Our starting design is an 86-residue minibinder, and it sits mostly against loops of its target, an F5/8 type C domain-containing protein from Actinomycetes.

Here is the target: MASGASCTVNVTFTPSATGTRTGTLSVASDDPAGPLTVALTGTGGSAPVTNLAQGRPVTETSHTDVYGAGNAVDGNAGTYWESAGNAFPQSITVDLGSSVAVGRVVMKLPPSAAWGARTQTVAVLGSTDGTSYTTVSGAAPRAFDPATGNLATITFPATTRRYLRLTFTANTGWPAGQLSEFEVYAQ

And here is the starting design: SIQEFLRENKELINKPLKFITPAGKIVEGIITVASVSEDGKYENPKLKVGKAEYSVKGIAFNEETNSYRLRLADANGEQMHFVFKL

Predicted complex (target, then binder):
């Protein structure tokens, strides 16, 4: 190749797995400094999903009978928390153990049709110290339908919180707050 | 307890009763037992509603509403409650 000549190389990088992937392109030459190298980076598919609330400490404003708040973080959608009846507002609060970025809450009820469709009005609040709470997602109707798995998902801009609280103010199917799982995700 | 309730209300076994389901619906169901042991224990109590069958895990009384709450589980272990009055 004549001195001063140039050429163009088209490069495509296709990551084969999830997450950040790296590679190296080497261009062989007669340069005594060795081959030219170019670092390549790319991001693959979906990130891992971890429920930050499972097995965490929970508190509640009340519960009925044997249906305590621990049933909402045991990883079993077949067990449930139920607040005292006819006593809205009612809340359940999870301690995530440290301040972490959170962006999604999934609420579940037991999935069978015996748990008929209902709408619970729920706000999401968060705290870093466990005493001062601010709104993360305002009170809104959250639909639970056994035809689609009896779950409701709340997404919000990422916020750094240690404590998340669900505050229930209405339920069209039963006069109490009801929750079989309180799941928390970073995204 | 469910054992105490059944001993005090044995006439209700196999008798149709009306229940309020977790869906807020009124259904008719029958409390059954598999057997009564020599020491008087009511074995394997169940609630039957049409073709559906639930294991009875316990019972609670609510004085404010004067009603009973059956603690139930289906074959998959999914919990639910049915409420009734005598």
């Amino acid at each position: 190749m004549a001195s001063g000549a140039s050429c163009t190389v088209n490069v495509t990088f296709t990551p084969s797995a999830t997450g950040t992937r790296t590679g190296t392109l080497s261009v062989a030459s007669d340069d005594p400094a060795g081959p030219l190298t170019v670092a390549l980076t790319g991001t693959g598919g979906s990130a891992p999903v971890t429920n930050l609330a499972q097995g965490r400490p929970v508190t509640e404003t009340s519960h009925t009978d044997v249906y305590g708040a621990g049933n909402a973080v045991d990883g079993n959608a077949g067990t449930y928390w139920e607040s005292a009846g006819n006593a809205f507002p009612q809340s359940i609060t999870v301690d995530l153990g440290s301040s972490v970025a959170v962006g999604r809450v999934v609420m579940k009820l037991p999935p069978s049709a015996a748990w008929g469709a209902r709408t619970q009005t729920v706000a999401v609040l968060g705290s870093t110290d466990g005493t001062s709470y601010t709104t993360v997602s305002g009170a809104a109707p959250r639909a639970f339908d056994p035809a689609t798995g009896n779950l409701a998902t709340i997404t919000f801009p990422a916020t750094t919180r240690r404590y998340l609280r669900l505050t229930f103010t209405a339920n069209t199917g039963w006069p109490a707050g009801q929750l079989s799982e309180f799941e928390v995700y970073a995204q | 307890s469910i054992q105490e309730f059944l001993r005090e209300n044995k006439e209700l076994i196999n008798k149709p009763l009306k229940f309020i389901t977790p869906a807020g619906k009124i259904v008719e169901g029958i409390i059954t037992v598999a057997s009564v042991s020599e020491d008087g224990k009511y074995e394997n109590p169940k609630l039957k509603v049409g073709k559906a069958e639930y294991s009875v895990k316990g019972i609670a009384f609510n004085e404010e509403t004067n009603s009973y709450r059956l603690r139930l589980a289906d074959a998959n272990g999914e919990q639910m409650h049915f409420v009734f009055k005598l």

Everything we will see is computational: both structures and outcomes come from prediction, not from an assay.

One binder strand, from Glu78 to Val83, lies across the target's Gly78, Tyr80, Ala114, Trp115 and Trp174. On the preceding strand, Arg69 and Arg71 form salt bridges with the target's Glu82 and Asp65, respectively. A binder loop carrying Pro22 and Ala23 meets the target's Ala114, Trp115 and Arg118.

## Variant 1: H81S

We begin on that main strand with H81S, which is predicted to stabilize the complex greatly. The histidine hydrogen-bonds to the target's Tyr80 and leans on Trp115 and Trp174, whereas serine rests against the target's Tyr67. The binder's Ala23 also gains a backbone hydrogen bond to the target's Trp115. A small polar residue may settle more easily among these rings. We keep it.

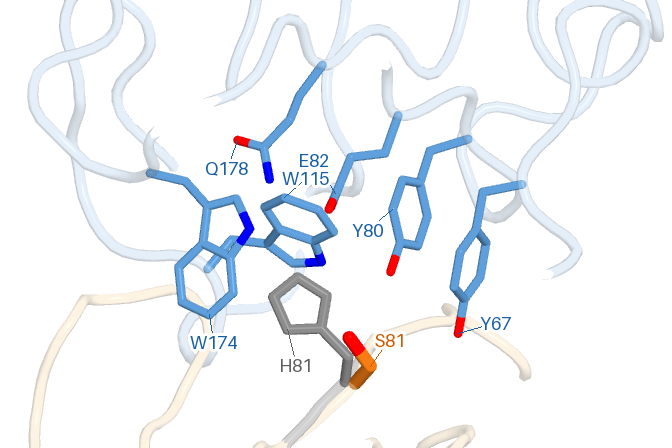
H81S, with the old side chain gray, the new one orange, and target Tyr67, Tyr80, Trp115 and Trp174 blue. These views use one predicted model apiece and draw its polar contacts as dashes; the text counts only contacts that most of the models share.

## Variant 2: Q79V

After Q79V, the binder is expected to bind far more loosely. Glutamine lies along the target's Gly78, Thr79 and Tyr80, while its backbone bonds to Gly78 and Trp115. The valine form cannot be placed reliably, so we can only suspect that a short, branched side chain fits poorly.

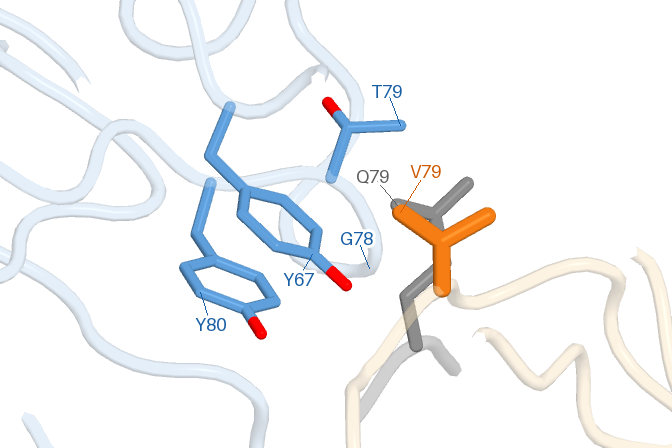
Q79V beside target Gly78, Thr79 and Tyr80.

## Variant 3: S81P

The S81P form is predicted to perform far worse than the best design so far. Serine touches the target's Tyr67, but for proline we have no trustworthy arrangement to inspect. Proline lacks a backbone amide hydrogen and may distort the strand.

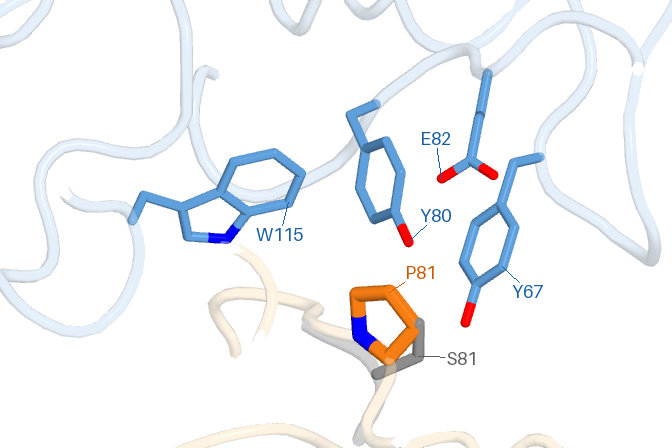
S81P with target Tyr67, Tyr80 and Trp115.

## Variant 4: R71H

R71H strongly destabilizes the modelled complex. Arginine pairs with the target's Asp65 and rests on Val66. Histidine touches Asp65 without bonding to it and hydrogen-bonds to the target's Tyr67. Losing a polar bond to that aspartate probably hurts, and the binder's Ile20 also leaves the target's Trp174.

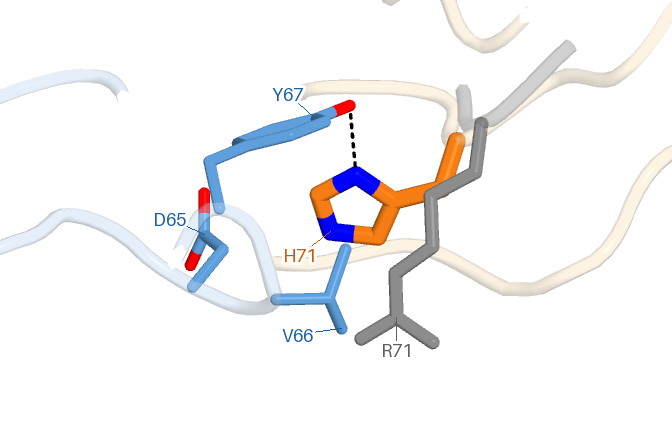
R71H facing target Asp65, Val66 and Tyr67.

## Variant 5: P22W

After P22W, in the loop, predicted binding is much looser. Proline nestles against the target's Trp115, with its backbone bonded to Arg118. Tryptophan yields no dependable pose, perhaps because its large ring has no room here.

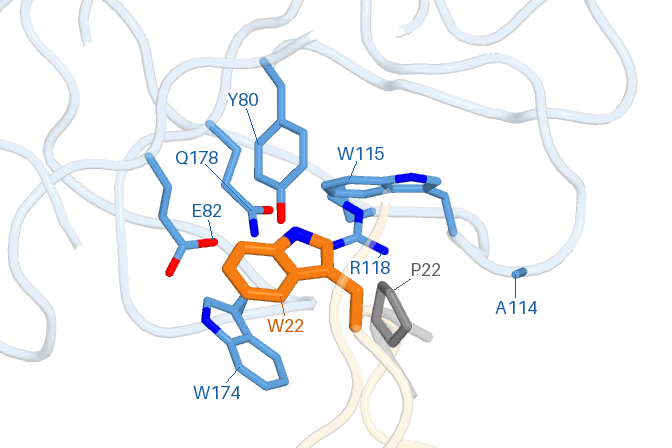
P22W laid onto the earlier design's pose, near target Trp115, Arg118 and Trp174.

## Variant 6: T21K

The T21K form is computed to do worse than the best design so far. Both side chains, just before the loop, only graze the target's Ala114 and Trp174. But the loop trades backbone bonds to the target's Ala114, Trp115 and Arg118 for one to Gly173, suggesting that the longer residue acts indirectly.

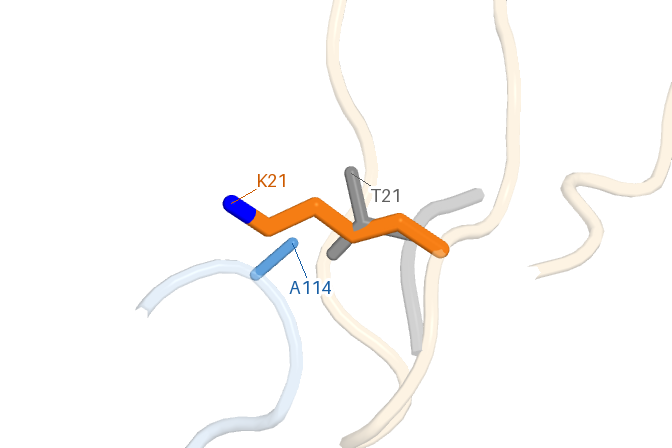
T21K near target Ala114.

## Variant 7: E78Y

E78Y, on the main strand, is predicted to make the complex much more stable. Like glutamate, tyrosine contacts the target's Gly78, Pro111 and Ser112, although it gives up a hydrogen bond to the Ser112 backbone. An aromatic ring plausibly covers this uncharged patch better than a carboxylate, which is costly to take out of water. We carry it forward with H81S.

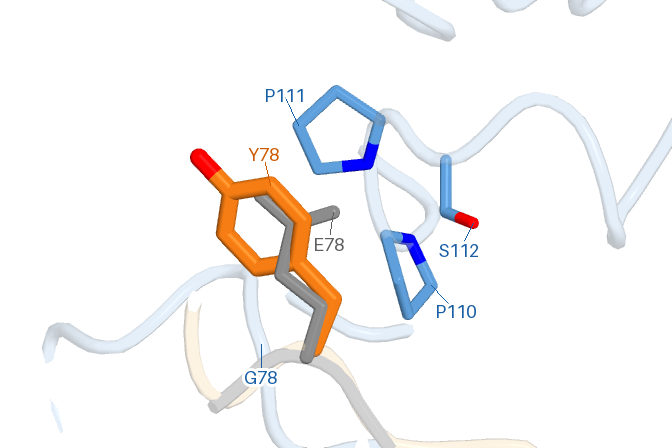
E78Y against target Gly78, Pro111 and Ser112.

## Variant 8: R71M

After R71M, the binder is expected to bind more loosely. Methionine lies against the target's Asp65 and Tyr67, but the salt bridge to Asp65 is gone. A nonpolar chain seems a poor partner for that acid.

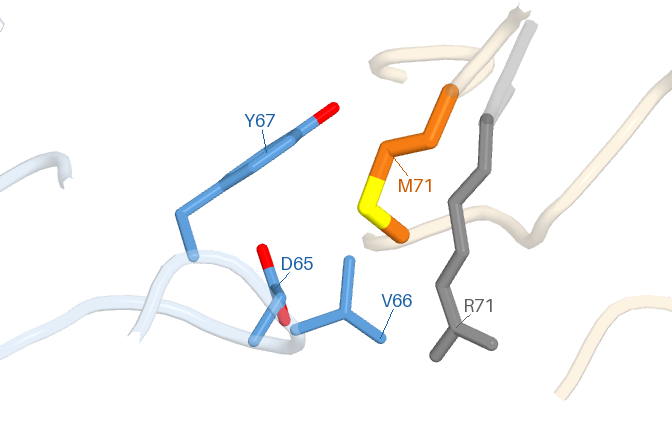
R71M beside target Asp65, Val66 and Tyr67.

## Variant 9: S81L

In the prediction, the S81L form falls behind the best design so far. Leucine touches the target's Tyr67 just as serine does, but the binder's Arg69 loses its salt bridge to the target's Glu82. The extra bulk may disturb the neighboring contacts.

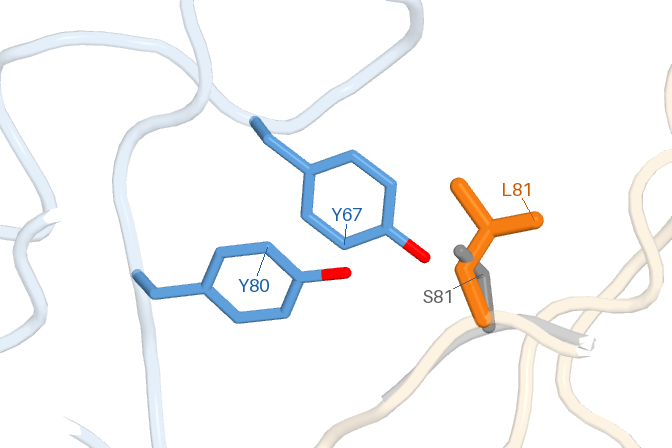
S81L with target Tyr67 and Tyr80.

## Variant 10: P22E

P22E destabilizes the computed complex. Glutamate keeps proline's contacts with the target's Trp115 and Arg118, and adds hydrogen bonds to Tyr80 and Gln178. However, it also approaches the target's Glu82. Repulsion between the acids, or a floppier loop, could outweigh the new bonds.

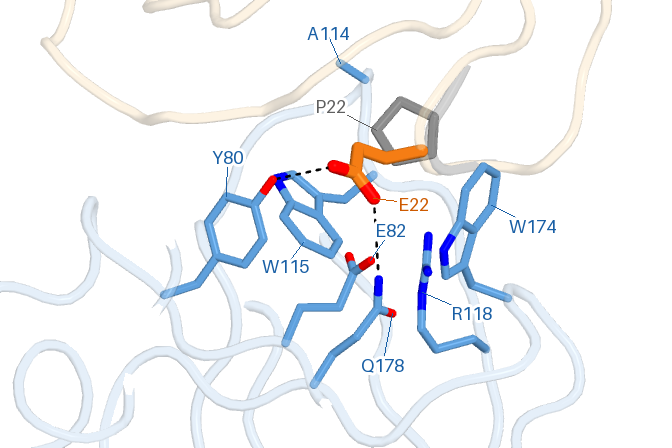
P22E among target Tyr80, Glu82, Trp115 and Gln178.

## Variant 11: Q79E

After Q79E, the binder is predicted to bind about as before. Glutamate preserves the packing along the target's Gly78, Thr79 and Tyr80, and both backbone bonds. Recalling valine, we can infer that shape matters more than charge here. We stay with glutamine.

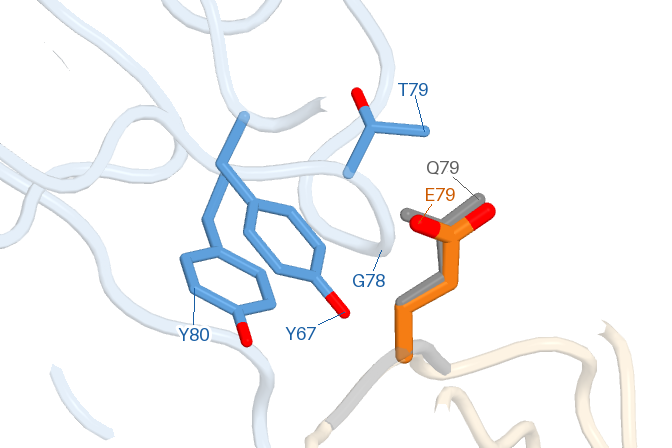
Q79E alongside target Gly78, Thr79 and Tyr80.

## Variant 12: M80Q

The M80Q form is expected to perform far worse than the best design so far. Methionine, in the main strand, rests on the target's Ala114. Glutamine does too, and also reaches the target's Trp115 and hydrogen-bonds to Ser112. These contacts don't explain the drop, though burying a polar amide may be costly.

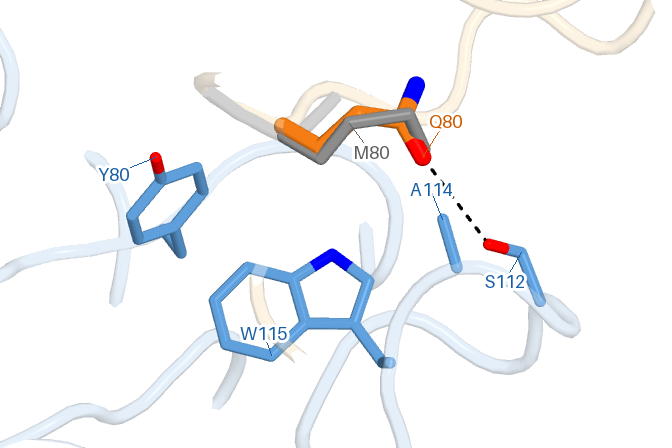
M80Q near target Ser112, Ala114 and Trp115.

## Variant 13: T21S

T21S is predicted to stabilize the complex. Serine, like threonine, hardly reaches the target, but the neighboring Pro22 gains contact with the target's Ala114. Removing a methyl group may let the loop seat itself better. This mutation joins H81S and E78Y.

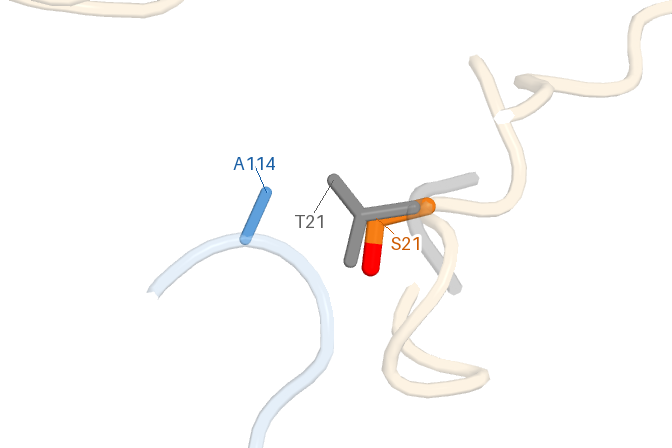
T21S with target Ala114.

## Variant 14: G24R

After G24R, just past the loop, computed binding is about the same. Glycine skims the target's Gly173 and Trp174, while arginine lies on Trp174 and Pro175. Meanwhile the binder's Asp74 loses its hydrogen bond to the target's Ser112, possibly cancelling any gain. Glycine stays.

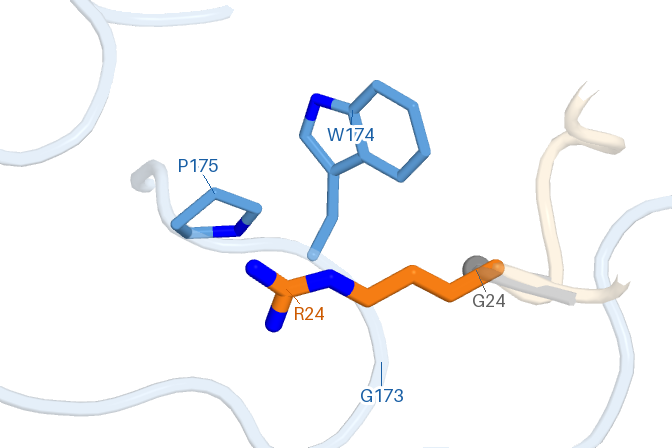
G24R beside target Gly173, Trp174 and Pro175.

## Variant 15: M80I

The M80I form is predicted to do worse than the best design so far. Isoleucine is hydrophobic too, yet it only brushes the target's Ala114, where methionine makes close contact. The position seems to need reach as well as nonpolar character.

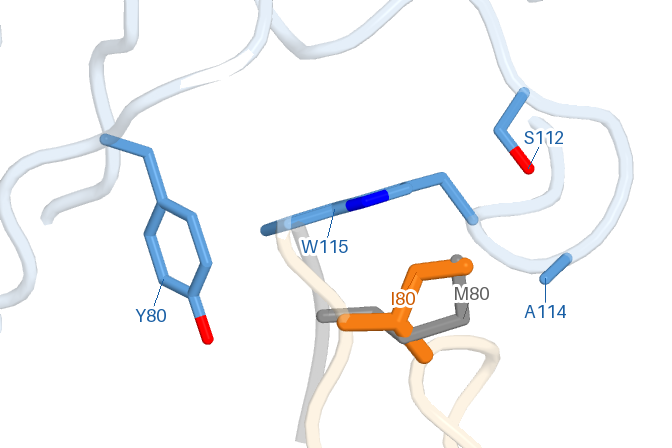
M80I facing target Ser112, Ala114 and Trp115.

## Variant 16: R71N

R71N leaves the predicted stability of the complex essentially unchanged. Asparagine replaces the salt bridge with hydrogen bonds to the target's Asp65 and Tyr67. Unlike histidine and methionine, it still bonds to the aspartate, which suggests that a neutral donor can suffice. We retain arginine.

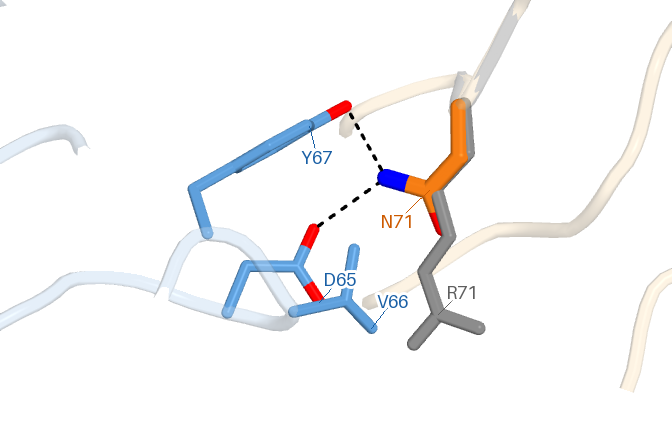
R71N with target Asp65, Val66 and Tyr67.

## Variant 17: A60G

After A60G, the binder is expected to bind much as before. This strand position scarcely meets the target's Asp65 with either residue, so there is probably little to gain or lose. Alanine remains.

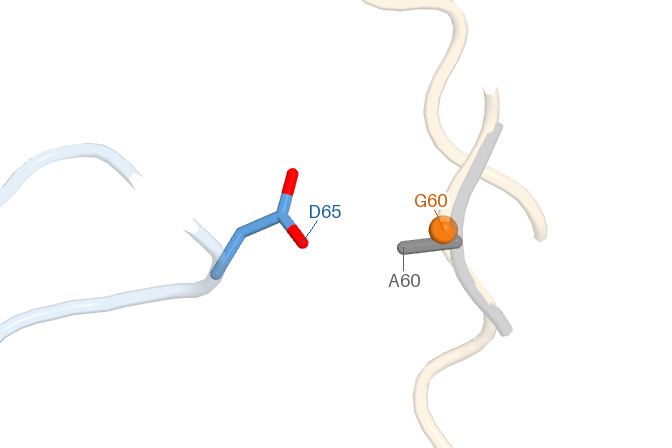
A60G near target Asp65.

## What this target wants

The best design overall carries T21S, E78Y and H81S, and is predicted to bind far better than the start.

Here is its sequence: SIQEFLRENKELINKPLKFISPAGKIVEGIITVASVSEDGKYENPKLKVGKAEYSVKGIAFNEETNSYRLRLADANGYQMSFVFKL

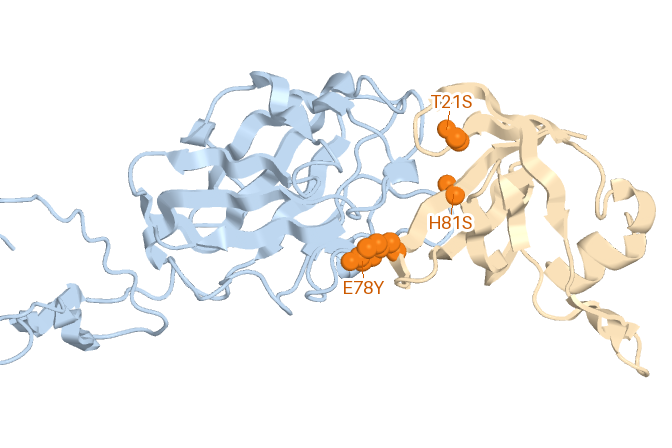
The final complex, with the target pale blue, the binder pale orange, and the side chains changed by T21S, E78Y and H81S as orange spheres.

So what do the predictions favor? Along the binder's main strand, they favor tyrosine at 78 against the target's Pro111, glutamine or glutamate at 79, a long nonpolar methionine at 80, and a small serine at 81. For the target's acids, they favor keeping the binder's Arg69 paired with the target's Glu82, and giving binder position 71 an arginine or asparagine that bonds to the target's Asp65. Around the binder's loop, they favor a small residue at 21 and proline at 22, while 24 and 60 tolerate the changes tried.

They argue against lysine at binder position 21, bulk or negative charge at 22, and side chains at 71 that touch the aspartate without bonding to it. In the main strand, they disfavor branching next to the backbone at 79 or 80, a polar amide at 80, and proline or a large side chain at 81.